Editing a nanobody against a DUF4115 domain

An arginine on one strand of the target, a DUF4115 domain-containing protein from Chromobacterium, offered the starting nanobody a positive charge, a long side chain to rest against and an accessible backbone. All structures here were computed, and each outcome is a prediction of interface quality rather than a measurement.

Target: MDIGEGSAQILVKRDAGMVGSACDTRIYVNGKLRALLGAGEVVRLRSNPGSVVIGAEPNGAFCGGNLKEVAGVAGAEQEARFRVLIDQSASMSVVQTATD

Starting nanobody: QVQLVESGGGLVQAGGSLRLSCAASGRTSSILTMGWYRQAPGKQRELVAAIDAEGNTKYGDFVKGRFTISRGNAKNTVYLQMNSLSVEDTAVYYCAASNISVEDLGGDFDDDFPYWGQGTQVTVSS

The two are predicted to dock like this:
């Protein structure tokens, strides 16, 4: 089977922590909602190889915060890894990482 | 943290219809996709239908247009309308819920759905 559409894997991990732990994070891949993550959870999603935009925002009417996005690259041979971070000020960010 | 309760199962004659319902409670904001699996005695559990929060659906191949999954207005309820039932549809039907979208289902089936109901028996008599 030729490697093609959907052959890249994207790992998204939300770091564990008590700040914001009652609210899940909505995970978008190229603008499409693909998963909900709680604190310390991880998900693997498929994507086409190449440029990708990963979005994260709090899930729910009573969970504040805005959509945050990061551009990254999803390769066919190596899992692209992203991490959702919530700091002590409850500020959320999403970044691509080289390792777990 | 998420509890799923099925209803609507029972005995029906071949060719008949049943409508299954599943209500979720608890941390329902953690649910992106709800669906139905079934398991007949001695057989593997298999996907019947799933629907996500955006309305996308996926059906098992054996359904062949006979079943329709839908969501209730209250977002935490799904229904399975089952028409043209045959004896081969006899099974325990389980509601399941997941934190991933319908299009991401199909990889690791047990890992795709972290939440399961107790099941409801559907028996189709000839």
């Amino acid at each position: 089977m030729d490697i093609g559409e959907g052959s890249a894997q994207i790992l998204v991990k939300r770091d564990a922590g008590m700040v914001g732990s009652a609210c899940d994070t909505r995970i978008y891949v190229n603008g499409k909602l693909r998963a909900l993550l709680g604190a310390g959870e991880v998900v693997r999603l498929r994507s086409n190889p190449g440029s990708v935009v990963i979005g994260a925002e709090p899930n729910g009417a009573f969970c504040g915060g805005n959509l945050k996005e990061v551009a990254g690259v999803a390769g066919a041979e190596q899992e692209a890894r992203f991490r959702v971070l919530i700091d002590q000020s409850a500020s959320m960010s999403v970044v691509q990482t080289a390792t777990d | 943290q998420v509890q799923l309760v099925e209803s609507g199962g029972g005995l029906v004659q071949a060719g008949g219809s049943l409508r299954l319902s599943c209500a979720a409670s608890g941390r329902t904001s953690s649910i992106l996709t709800m669906g139905w699996y079934r398991q007949a005695p001695g057989k593997q559990r298999e996907l019947v239908a799933a629907i996500d929060a955006e309305g996308n659906t996926k059906y098992g191949d054996f359904v062949k247009g006979r079943f329709t999954i839908s969501r209730g207005n209250a977002k935490n309820t799904v229904y399975l309308q089952m028409n043209s039932l045959s004896v081969e549809d006899t099974a325990v039907y389980y509601c399941a819920a997941s934190n991933i979208s319908v299009e991401d289902l199909g990889g690791d089936f047990d890992d795709d759905f972290p939440y399961w109901g107790q099941g409801t028996q559907v028996t189709v008599s000839s």

Numbering runs sequentially along each chain, without an antibody scheme. The arginine, target R34, formed salt bridges with binder E103 and D104 in CDR3. In the same loop, N99 and S101 paired backbones with target L36 and R34, while CDR1 residue L32 lay across target L33 to L36. Below, edited residues belong to the binder and their partners to the target.

1. G106R replaced a CDR3 glycine that had no lasting contact. With it in place, the target was predicted to be engaged better than by the starting nanobody. The new arginine lay near target R46, a like-charge pairing that does not explain the gain. This variant became the parent sequence, the best so far and the base for further edits.

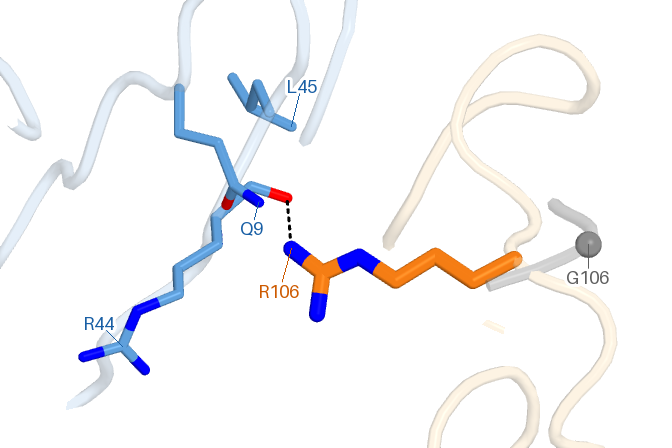
G106R is shown with the old residue gray, the new one orange and target Q9, R44 and L45 blue. In every panel, a dashed line is a polar contact in that particular model; a bond that most other predictions lack is treated as absent in the text.

2. D104E came with F109G. D104 had bridged to R34, touched L45 and hydrogen-bonded to the R46 backbone; F109 had no steady partner. The pair strengthened predicted binding and was kept. E104 retained those contacts and added a salt bridge to R46, while G109 stayed free. Glutamate's longer reach probably helped, although it was not tested alone.

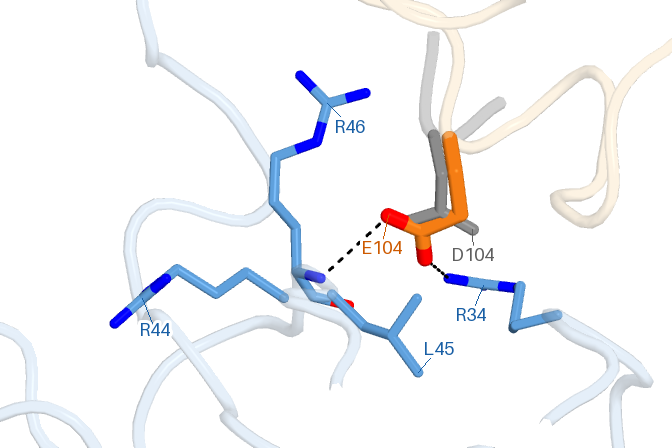
D104E is shown beside target R34, R44, L45 and R46.

3. S101A, E103A and D110V changed the serine paired with R34, a glutamate bridged to R34 and an aspartate without contacts. Against the parent sequence, the set likely won on predicted binding, and it was carried forward. Both alanines rested on R34 and preserved their backbone bonds, A101 to R34 and A103 to R46, though binder S30 lost its hydrogen bond to target D24. The salt bridge from position 103 thus appeared dispensable.

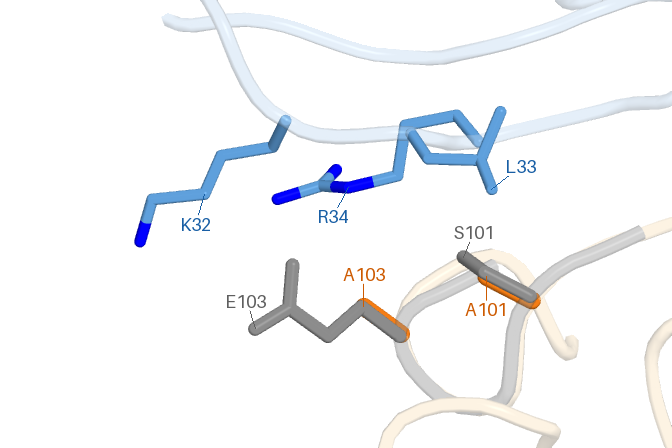
E103A and S101A are shown beside target K32, L33 and R34.

4. S29N and I31F in CDR1 accompanied E54L in CDR2. S29 had grazed D24, L36 and N59, while I31 brushed L36 and E54 brushed L33. Adding these edits was expected to make binding far weaker, so they were dropped. N29 reached D24 and the A22 backbone, L54 lay on L33, and F31 found no partner. Binder N99, L105 and R106 lost hydrogen bonds to target L36, R46 and Q9, respectively, suggesting that local gains came at CDR3's expense.

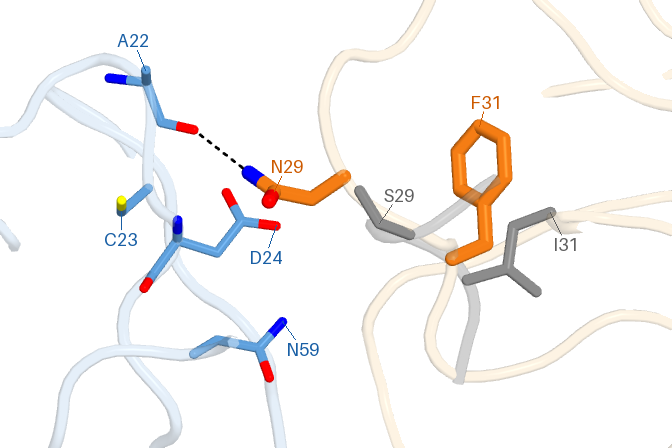
S29N and I31F are shown beside target A22, C23, D24 and N59.

5. D111E lengthened a CDR3 acid with no steady contact. For predicted binding, it was roughly neutral and was not kept. E111 also stayed off the target, probably leaving its extra length unused.

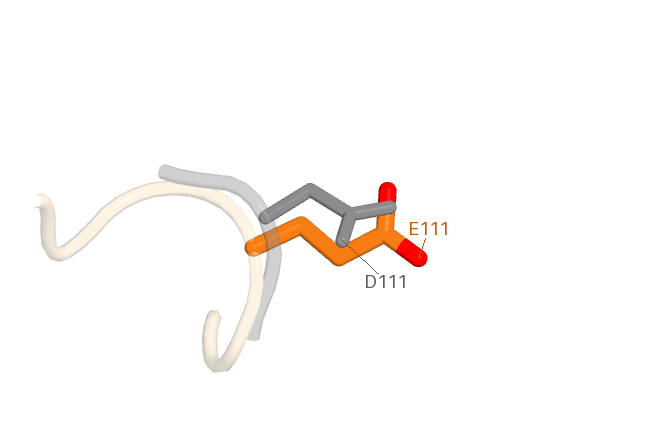
D111E is shown with no target residue close enough to draw.

6. V110E put a charge on another unengaged CDR3 position. In the model, the target was engaged about as well as by the parent sequence, which stood. E110 found no partner, which may explain the tolerance.

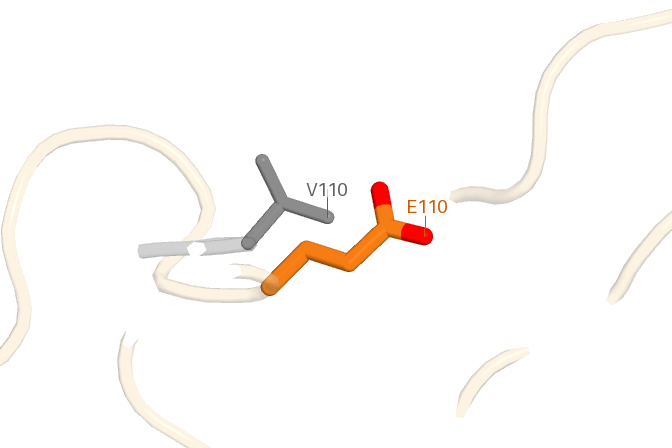
V110E is shown with no target residue in drawing range.

7. A103E, E104D and R106G restored starting residues. A103 had touched R34 and R46, E104 had bridged both, and R106 had bonded to Q9 while lying against R46. The reversions greatly weakened computed binding and were discarded. E103 formed salt bridges with K32 and R34, but D104 lost the R46 bridge and G106 made no contact. Charge pairing near K32 apparently could not replace the hold around R46.

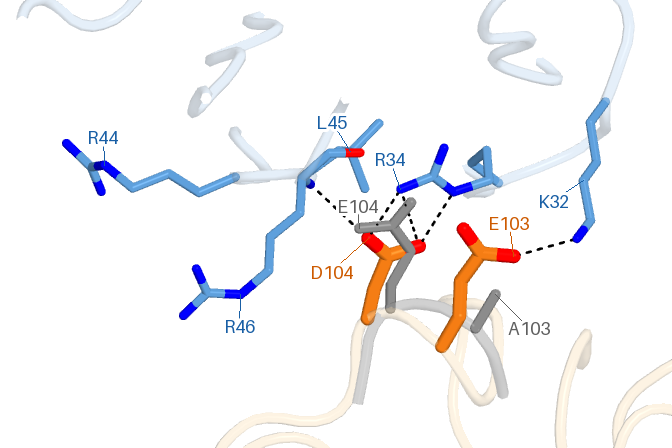
E104D and A103E are shown beside target K32, R34 and R46.

8. I31Y, L105Q and R106W altered the light touch on L36, a leucine whose backbone bonded to R46, and the arginine contacting Q9 and R46. Against the parent sequence, they were predicted to lose heavily and were rejected. The pose shifted, Y31 and W106 had no stable contacts, and Q105 only grazed R34. Binder E104 also left target L45 and the R46 backbone, suggesting that this stretch had come unseated.

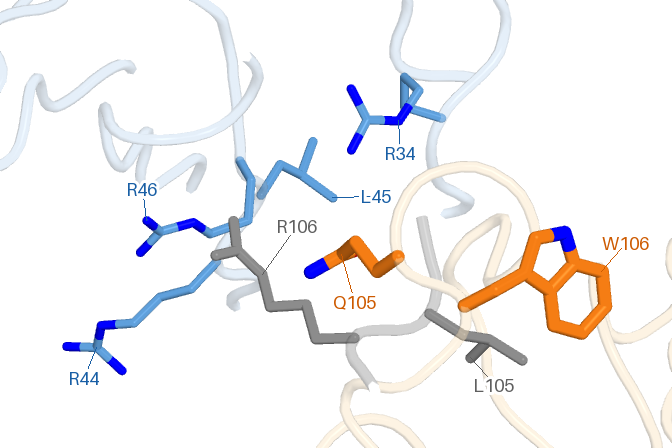
R106W and L105Q are shown near target R34, R44, L45 and R46, with the old binder laid onto the new pose.

9. S29I, L105D and R106D replaced the lightly engaged serine and the same two neighbors of R46. Adding them was expected to weaken binding greatly, and the parent sequence remained. The pose moved, none of the new residues held a contact, and binder L32 left target L33 and A35. Acids might seem suited to an arginine-rich surface, but placement seemingly mattered more than overall charge.

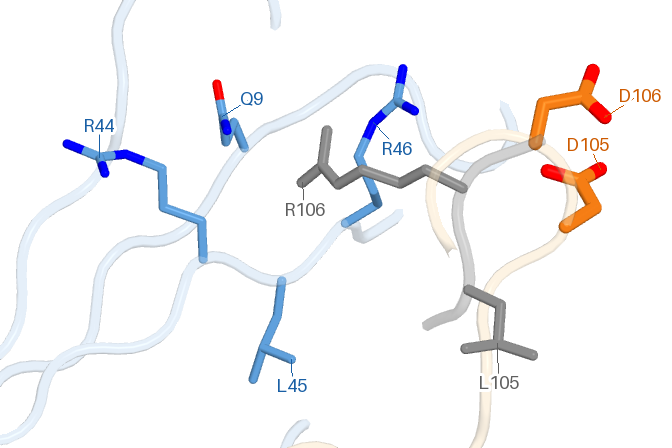
R106D and L105D are shown beside target Q9, R44, L45 and R46.

10. L32F, I100Y and A101Q enlarged residues along the R34 strand. L32 had covered L33, A35 and L36; I100 had brushed R34, A35 and V43; A101 had paired with R34. For predicted binding, the set was highly detrimental and was dropped. No reliable pose emerged, so crowding is only a possible explanation.

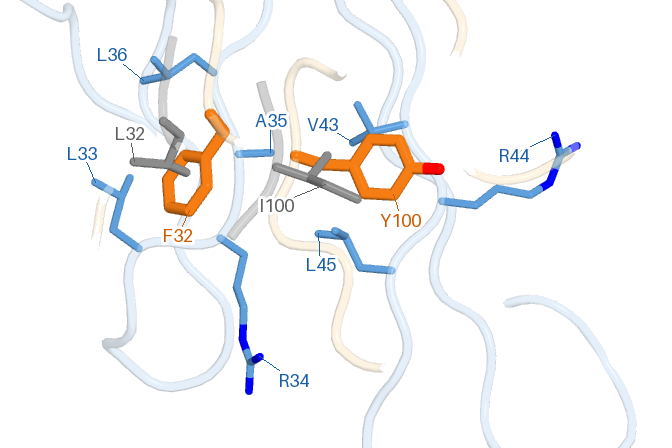
L32F and I100Y are shown beside target L33, R34, A35, L36 and V43.

11. S29R, I100F and E104I changed two lightly engaged residues and the glutamate bridging R34 and R46. With these in place, modelled engagement was far worse, and they were discarded. R29 made a backbone bond to N59, and F100 settled on A35 and V43. I104 still lay against R34 and L45 but could form no salt bridges, and binder L105 and R106 lost their hydrogen bonds. Nonpolar contact probably could not replace that polar network.

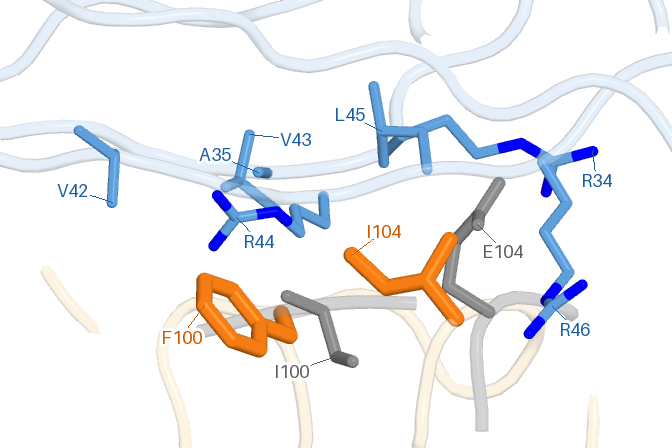
E104I and I100F are shown beside target R34, A35, V43, L45 and R46.

12. D112N removed a charge from a CDR3 residue without contacts. It was predicted to tie, more or less, with the parent sequence, which was retained. N112 was equally unengaged, suggesting that this charge mattered little.

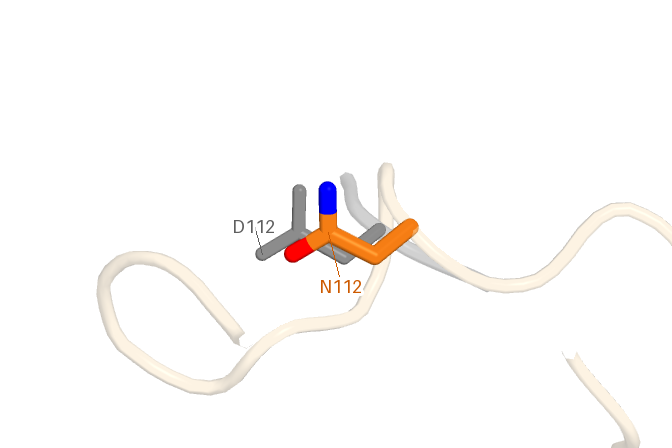
D112N is shown with no target residue near enough to draw.

13. A101S, E104D and R106G reverted the alanine on R34, the bridging glutamate and the arginine contacting Q9 and R46. Adding them was expected to make binding much weaker, and they were not kept. S101 preserved the alanine's contacts, but D104 and G106 both lost R46. The resemblance to step 7 pointed to the shared edits at 104 and 106, without separating them.

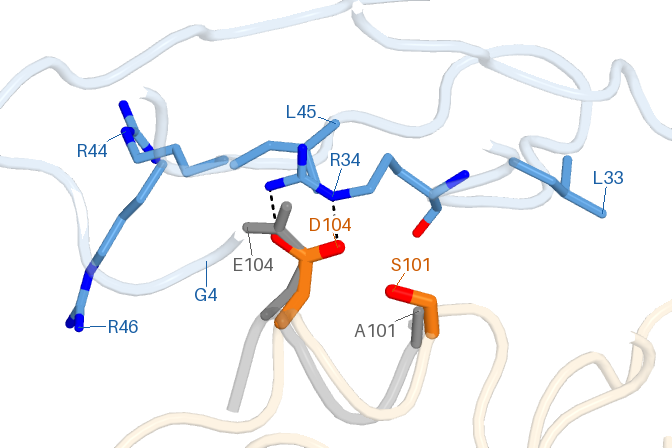
E104D and A101S are shown beside target L33, R34, L45 and R46.

14. S30Y came with N56D and D108N. S30 in CDR1 had skimmed D24 and L36, while N56 in CDR2 and D108 in CDR3 had no steady partners. For predicted binding, the set was beneficial and entered the parent sequence. Y30 lay against D24, L36 and E41 and hydrogen-bonded to E41; the others remained free. A broad ring with a polar tip plausibly suited this mixed surface, though its contribution was not isolated.

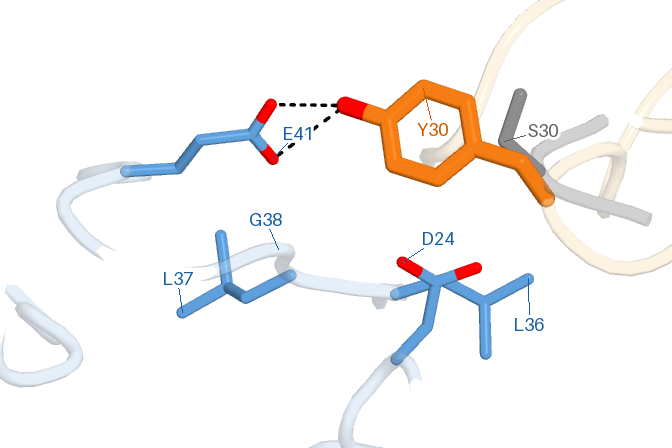
S30Y is shown beside target D24, L36, L37, G38 and E41.

15. I100V, A103D and R106P changed a loosely touching isoleucine, an alanine backbone-bonded to R46 and the arginine contacting Q9 and R46. With them, the target was predicted to be engaged less well, so they were dropped. V100 kept the light contacts, and D103 and binder D56 formed salt bridges with target K32. However, P106 had no partner, and binder E104 and L105 lost their respective salt bridge and backbone bond to R46. Again, K32 seemed a poor substitute.

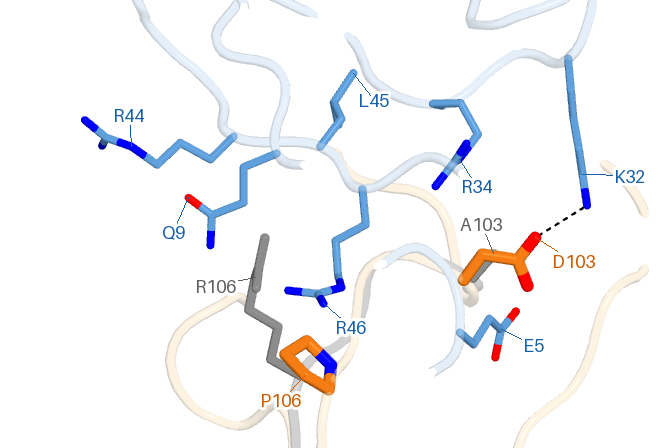
A103D and R106P are shown beside target Q9, K32, R34 and R46.

16. R27F and R106A removed a CDR1 arginine bridged to D24 and the CDR3 arginine contacting Q9 and R46. The pair sharply weakened computed binding and was rejected. Neither replacement held a contact, binder L32 left target R34, and binder E104 lost its R46 bridge. R106 may have helped position its neighbors, although losing R27 could also have mattered.

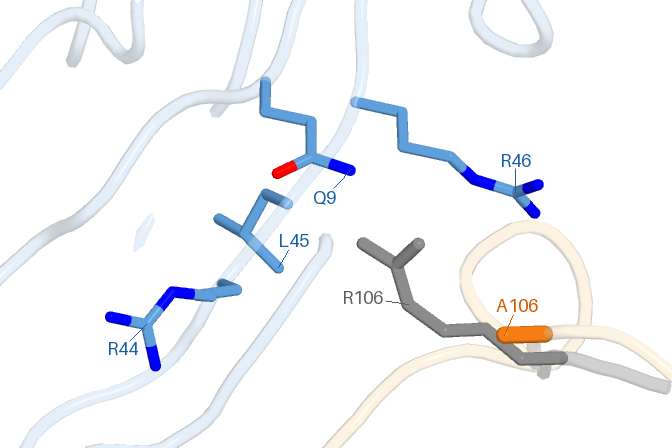
R106A is shown beside target Q9, R44, L45 and R46.

The best design came from step 14 and was predicted to bind far better than the start, with a confidently modelled interface. It carried S30Y, N56D, S101A, E103A, D104E, G106R, D108N, F109G and D110V.

Final nanobody: QVQLVESGGGLVQAGGSLRLSCAASGRTSYILTMGWYRQAPGKQRELVAAIDAEGDTKYGDFVKGRFTISRGNAKNTVYLQMNSLSVEDTAVYYCAASNIAVAELRGNGVDDFPYWGQGTQVTVSS

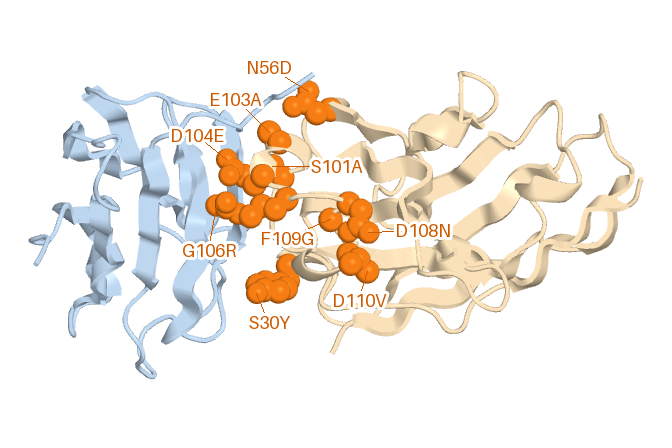
The final complex is shown with the target pale blue, the binder pale orange and the side chains that differ from the start as orange spheres.

The predictions favored a binder that paired backbones with target L36 and R34 through N99 and a small residue at 101, and held target R46 through the backbone of positions 103 to 105. They favored alanine at 103, glutamate at 104 to reach both target arginines, and arginine at 106, the only gain shown by a lone edit. In CDR1, the preferred design had R27 pairing with target D24, Y30 reaching target E41 and L32 covering the strand. Positions 110 to 112 tolerated the edits tried. The combinations to avoid were those that shortened or neutralized E104, replaced R106, enlarged 32, 100 and 101 together, or gained peripheral contacts while loosening the hold on target R46.